User: Which surface does this minibinder cover on its target, an Hsp20 family protein from a Candidatus Bathyarchaeota archaeon?

Target: MKEPEPLIDIFQNGDNIMVVAELKGFRKENIKARVEKRRLVLSANAHGRSYHKILSLPKAVVPESMRMAYKNGVVEIILKKAIEAKAIKELAG

Starting binder: MKPDFRAALGPFLSPEEIERHSAEIARIEALPPAEAMRLLRKFARRQGITVIPQSRRWLEEEAQ

Modelled complex:
Amino acid sequence: MKEPEPLIDIFQNGDNIMVVAELKGFRKENIKARVEKRRLVLSANAHGRSYHKILSLPKAVVPESMRMAYKNGVVEIILKKAIEAKAIKELAG
Amino acid sequence: MKPDFRAALGPFLSPEEIERHSAEIARIEALPPAEAMRLLRKFARRQGITVIPQSRRWLEEEAQ
């Protein structure tokens, strides 16, 4: 039995990124998300099934800000964008 | 239980904006996941949220 390609969208505004993915047939405890700078690794493992996807985020994020929900086959991941450590145009001159 | 897009949209929309669109958000949440995500994408774009599709199926549907 083949399953269709998972549907994934990335949403963003000034301070936030949200990733919404359709991952049917798993449970929340089977789903793991890990982020490094601008990469989100979304994986799921269940009895006889596995899924792995690497997503490039539009901005670097704060890994500790990640919140994940999984309801009705839909994963929702919320992340805060990392603030650039250039407080002023310190090197522009 | 249905997806909780209302809660997920909190960082993106003011409480007033969420309440204004409450019925539409609830209707989207009640749809099957694939349809709900399609409508969420269109709704979010109407609100000025940037949406970057990541799956080939989404890209093909946008071309229609």
């Amino acid at each position: 039995m083949k399953e269709p390609e998972p549907l994934i969208d990335i949403f963003q505004n000034g301070d936030n990124i949200m990733v919404v993915a359709e991952l049917k047939g798993f449970r929340k405890e089977n789903i793991k998300a890990r982020v490094e700078k601008r990469r989100l690794v979304l994986s799921a493992n269940a009895h006889g099934r596995s899924y792995h996807k690497i997503l490039s985020l539009p901005k670097a994020v704060v890994p500790e800000s990640m919140r994940m929900a999984y309801k009705n086959g839909v994963v929702e991941i919320i992340l805060k964008k990392a603030i650039e450590a250039k407080a002023i145009k310190e090197l522009a001159g | 239980m249905k997806p909780d897009f209302r809660a997920a949209l909190g960082p993106f929309l003011s409480p007033e904006e969420i309440e204004r669109h409450s019925a539409e958000i609830a209707r989207i949440e009640a749809l099957p996941p694939a349809e709900a995500m399609r409508l969420l994408r269109k709704f979010a774009r109407r609100q000025g949220i940037t949406v970057i599709p990541q799956s080939r199926r989404w890209l093909e549907e946008e071309a229609q």

Advisor: It covers several beta strands and their neighboring loops. All structures and outcomes here are computed, not measured in an experiment. Each mutant is compared with the template, the best design so far.

User: Binder F5 touches target E76, P33 meets target E22, N72 and V74, and R41 grazes target D9 and F11. Does F5N+P33N+R41T sacrifice binding strength?

Advisor: Yes, predicted strength is sacrificed. N33 and T41 make hydrogen bonds, but N5 hardly reaches target E76, and binder D4 loses its salt bridge to target K71. The new bonds apparently cannot compensate.

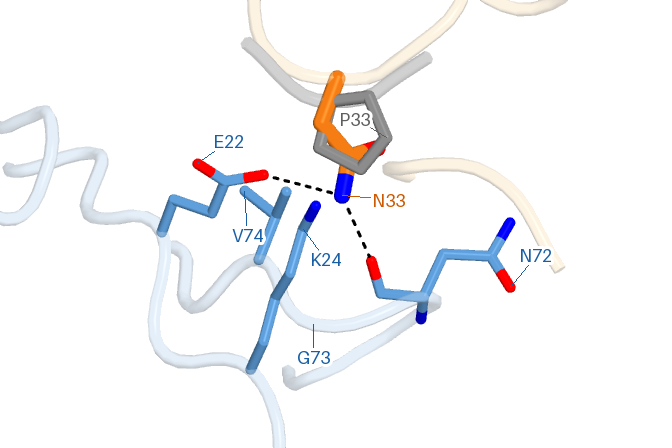
P33N near target E22, N72 and V74, with the old side chain gray, the new orange and target residues blue. Here and below, any dashes link polar atoms that lie close in one sampled model; the text goes by what most predictions agree on, which may be fewer bonds.

User: Binder I49 touches target F11, I52 target I10 and P58, and S55 target L7. Tell me whether I49F+I52K+S55K binds better or worse than the template.

Advisor: Far worse, by prediction. No reliable placement emerges, so contacts cannot explain why.

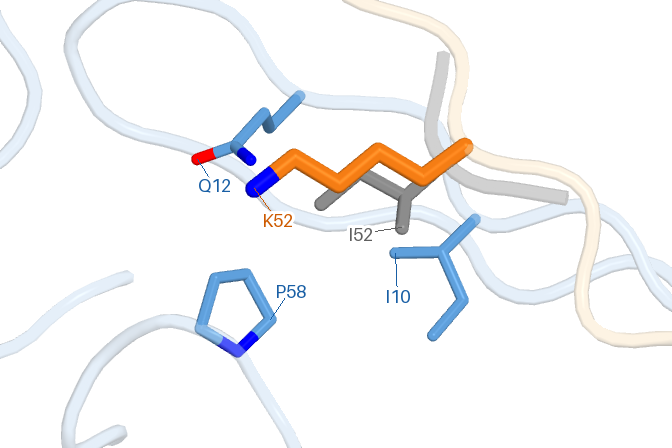
I52K near target I10, Q12 and P58.

User: Binder P3 rests on target N72 and V74, while A34 grazes target L7 and E22. Would P3T+A34E bind any differently?

Advisor: Yes, more strongly in the prediction, and it becomes the template. T3 keeps target V74, E34 leans on target L7, and binder R41 gains a salt bridge to target D9. Either edit could be responsible.

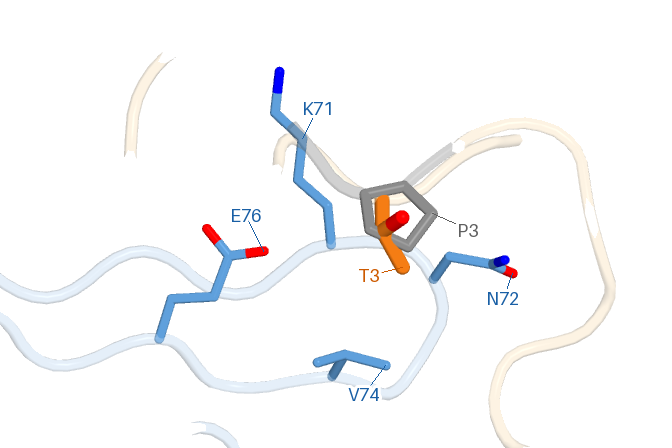
P3T near target N72 and V74.

User: Binder P11 contacts target N13 and N16, and I52 target I10 and P58. Does P11Y+I52F sacrifice strength?

Advisor: No, predicted strength is preserved, and the template stays. Y11 adds target I78, and F52 lies against target I10 and Q12, without evident benefit.

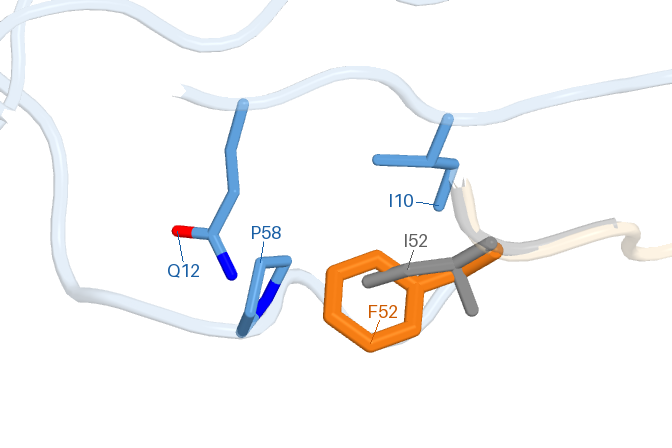
I52F near target I10, Q12 and P58.

User: Binder T3 touches target V74, and A8 target E76. Is T3R+A8V better or worse?

Advisor: Far worse, as modelled. R3 forms a salt bridge with target E22, and V8 reaches target F11, M18 and V20. However, binder P33 loses target E22 and V74, suggesting that the larger side chains displace existing packing.

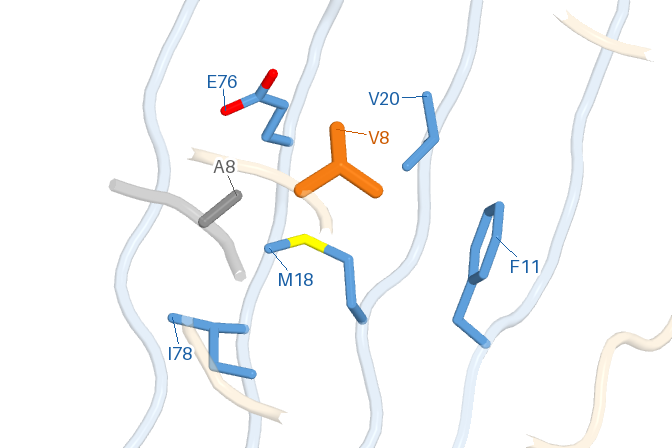
A8V near target F11, M18 and V20.

User: Binder M1 touches target N72, with P11 and I52 placed as before. Would M1Q+P11Y+I52F bind differently?

Advisor: Yes, it is predicted to bind more strongly, and all three edits carry forward. Q1's backbone hydrogen-bonds to target N72, while Y11 and F52 repeat their earlier contacts. That pair alone is neutral, so M1Q appears to tip the balance.

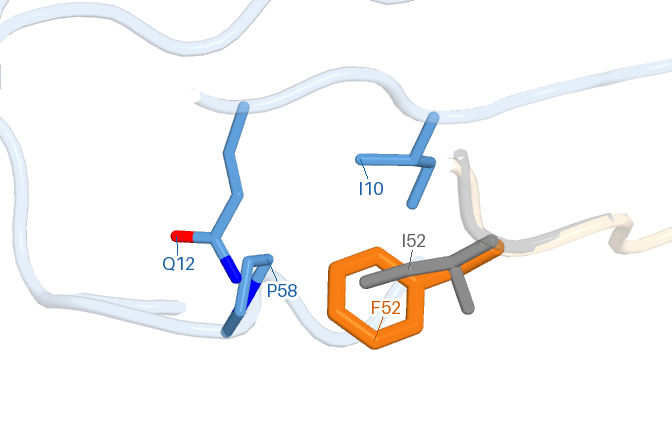
I52F beside target I10, Q12 and P58.

User: Binder L31 grazes target N72, and M37 sits against target L7, V20, A21 and E22. Does L31M+M37F cost strength?

Advisor: Yes, computed strength falls. M31 has no lasting contact, and F37 adds target V74. Binder V51, Q54 and S55 each lose a contact, so the bulky ring may shift the fit.

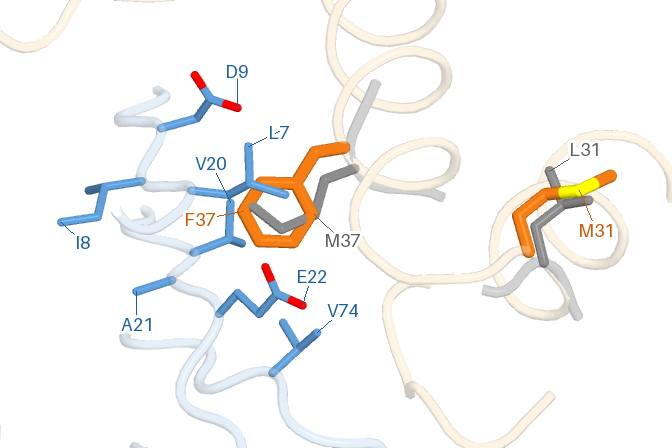
M37F+L31M with target L7, V20, E22 and V74.

User: Binder A8 touches target I78, while Q54 pairs backbones with target I8 and touches target I10 and L55. Tell me whether A8G+Q54N binds better or worse.

Advisor: Worse, by prediction. G8 only skims the surface, and N54 keeps the backbone pairing but loses the packing. Both may be too short.

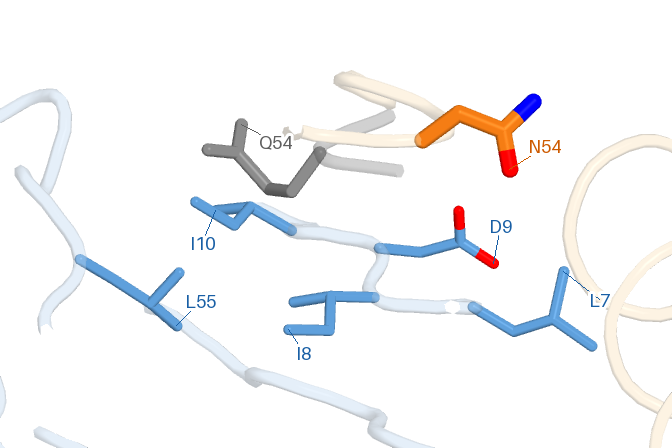
Q54N near target I8, I10 and L55.

User: Binder Y11 contacts target N16 and I78, and E34 target L7. Would Y11P+E34L change binding?

Advisor: Yes, modelled binding weakens. P11 keeps the same partners, and L34 gains target E22 as binder P33 loses it. These contacts offer no clear explanation.

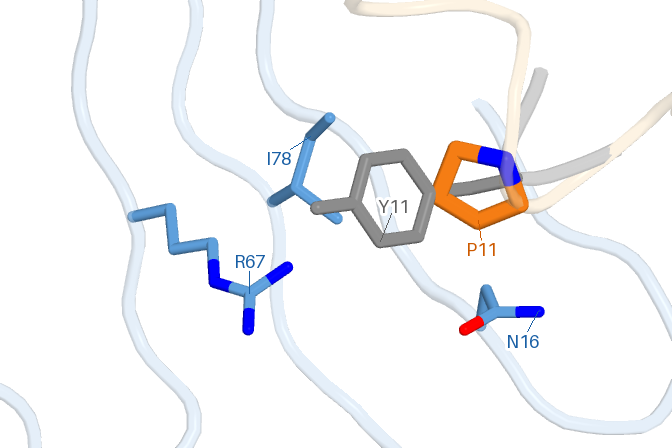
Y11P near target N16, R67 and I78.

User: Binder Y11 meets target N16 and I78, and Q54 target I8, I10 and L55. Does Y11L+Q54S sacrifice strength?

Advisor: Yes, predicted strength drops. L11 retains its backbone bond to target N16 but no longer rests against it, and S54 misses target L55. Reduced reach is a plausible cause.

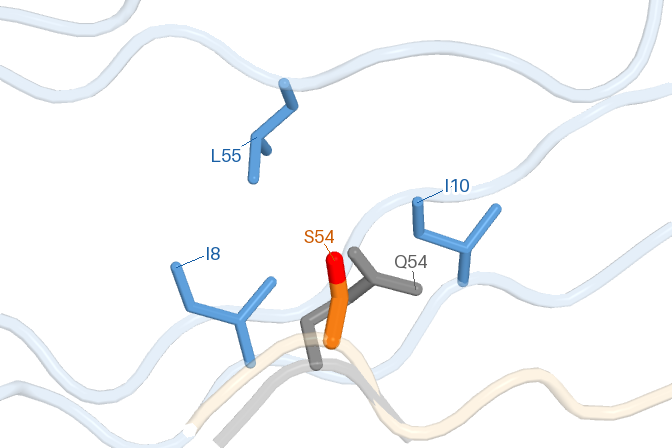
Q54S near target I8, I10 and L55.

User: Binder F12 nestles among target F11, Q12, N13, N16, I17 and M18, and L40 touches target F11. Is F12Y+L40I better or worse?

Advisor: Far worse, as computed. Y12 hydrogen-bonds to the backbone of target F11 and M18, while I40 scarcely reaches target F11. Burying a hydroxyl may be costly, as may the looser packing.

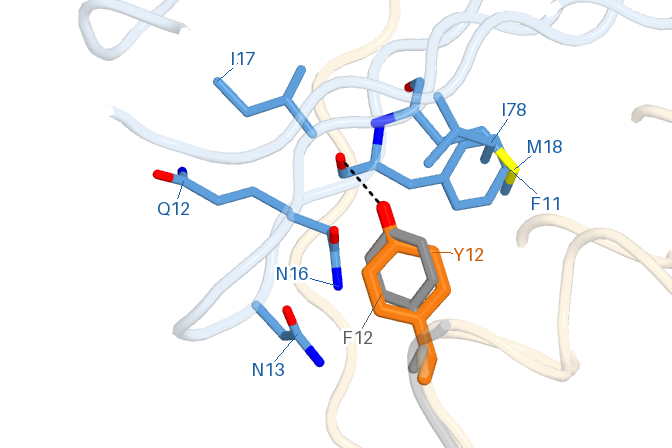
F12Y among target F11, N16 and M18.

User: Binder F5 rests on target E76, and L40 on target F11. Would F5L+L40V bind differently?

Advisor: Yes, more weakly in the prediction. V40 still touches target F11, but L5 has no stable partner, and binder Q1 and T3 lose contacts. The ring of F5 may steady the binder's N-terminus.

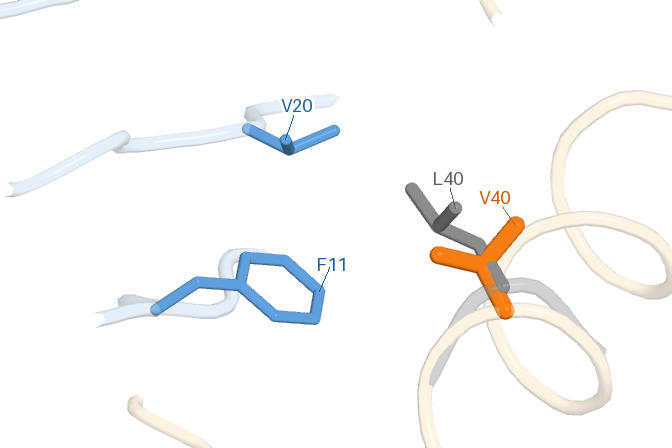
L40V near target F11 and V20.

User: Binder Q1 bonds to target N72, D4 pairs with target K71, and Y11 touches target N16 and I78. Does Q1F+D4E+Y11F sacrifice strength?

Advisor: Yes, it is expected to. Binder F1 reaches target K71 and E76, and binder F11 adds target R67. E4 trades the salt bridge for contact with target A69, and binder T3 and F5 lose contacts, suggesting an unfavorable N-terminal rearrangement.

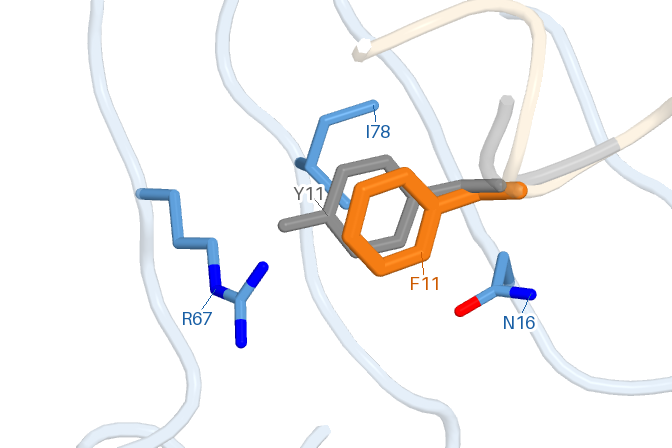
Y11F near target N16, R67 and I78.

User: Binder F52 touches target I10, Q12 and P58, Q54 pairs with target I8, and S55 bonds to the backbone of target P6 and I8. Tell me whether F52L+Q54K+S55Y binds better or worse.

Advisor: Worse, as modelled. L52 loses target Q12, K54 has no persistent contact, and Y55 merely brushes target I8. Losing the loop's hydrogen bonds probably matters.

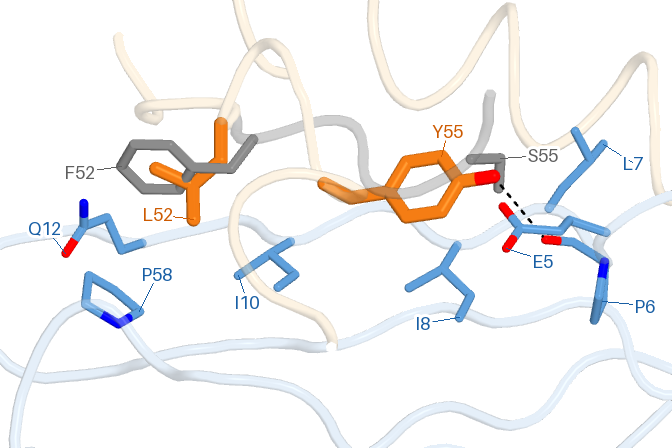
F52L+S55Y with target P6, I8, I10 and P58.

User: Binder F5 touches target E76, F12 the patch around target M18, and Q54 target I8, I10 and L55. Would F5K+F12H+Q54L bind differently?

Advisor: Yes, far more weakly by prediction, with no dependable bound arrangement. Replacing both phenylalanines with polar residues may remove needed packing, but no single edit can be blamed.

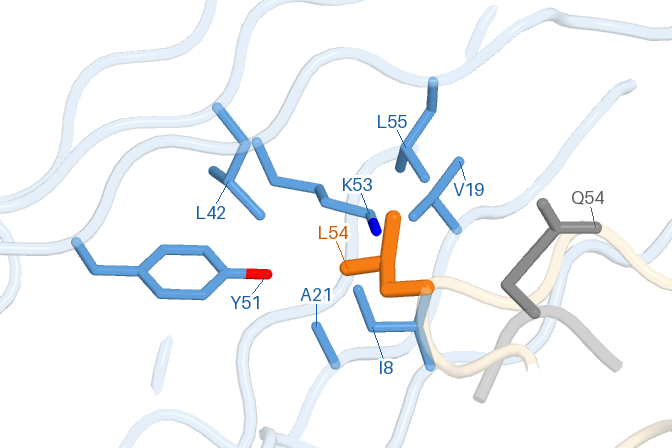
Q54L laid onto the template's pose, near target I8 and L55.

User: Binder F5 meets target E76, and A44 target F11. Does F5V+A44E sacrifice strength?

Advisor: Yes, the predicted loss is large. The binder's position is uncertain, leaving no contacts to interpret, though a charge against target F11's ring could be unfavorable.

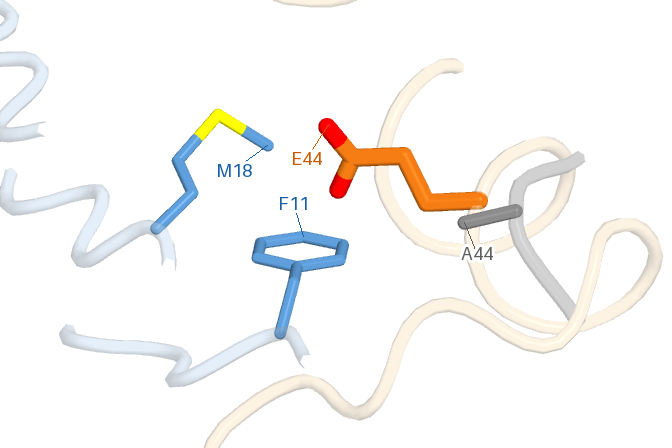
A44E laid onto the template's pose, near target F11 and M18.

User: Binder K2 grazes target K71 and N72, and G10 has no regular partner. Is K2Y+G10Q better or worse?

Advisor: Better, by prediction, and it becomes the template. Y2 takes over Q1's backbone bond to target N72, while Q10 still has no regular partner. Replacing glycine may stabilize the first helix, or removing lysine may ease repulsion from target K71; the contacts don't settle it.

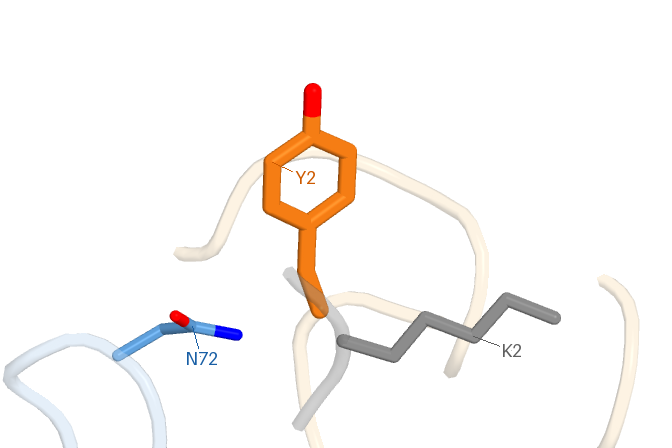
K2Y near target N72.

User: Binder F52 covers target I10, Q12 and P58, and S55 contacts target P6, L7 and I8. Would F52M+S55Y bind differently?

Advisor: Yes, more weakly, as computed. M52 keeps its backbone pairing but rests only against target P58. Y55 touches target E5 and P6 without serine's hydrogen bonds. Either loss could contribute.

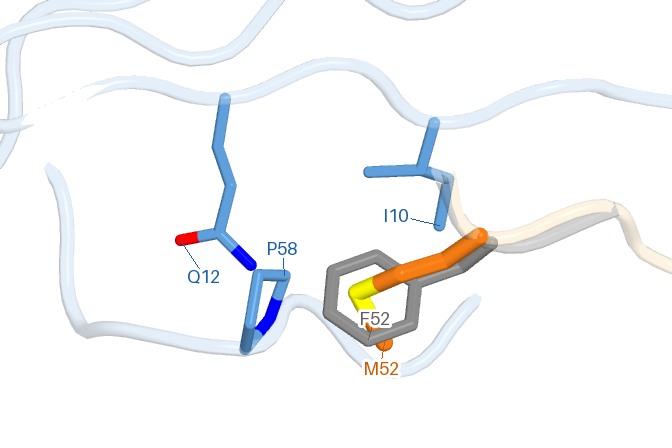
F52M near target I10, Q12 and P58.

User: Which design is best overall, and what does this target want?

Advisor: The best carries M1Q+K2Y+P3T+G10Q+P11Y+A34E+I52F and is predicted to bind far more strongly than the start.

Its sequence: QYTDFRAALQYFLSPEEIERHSAEIARIEALPPEEAMRLLRKFARRQGITVFPQSRRWLEEEAQ

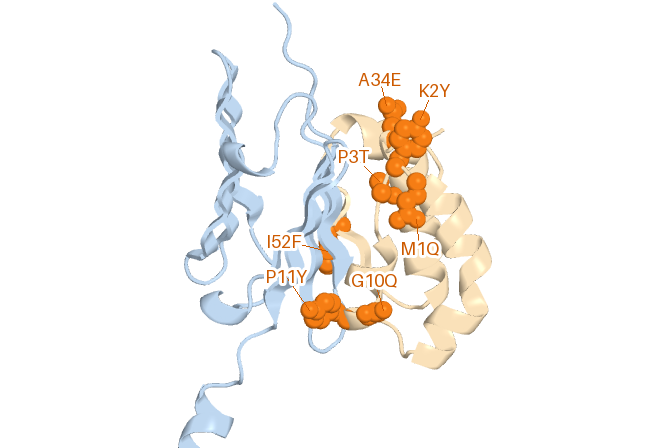
The final complex, with the target pale blue, the binder pale orange and changed side chains as orange spheres.

The predictions favor backbone pairing of binder T50, F52 and Q54 with target Q12, I10 and I8. Alongside this, they favor nonpolar binder residues F12, L40, A44, I49 and V51 around target F11, flexible M37 against target L7 and V20, and positive R41 beside target D9.

In the binder, position 54 seems to need glutamine's reach, 55 a small hydrogen-bond donor, and 5 phenylalanine. Y11 and F52 fit but bring no gain by themselves. Favored designs keep the N-terminus against target N72 and V74.

The predictions argue against polar replacements at binder 12, charge at 44, beta-branching at 40, and bulk at 37 or 55. These edits all come in combinations, so each preference remains an inference.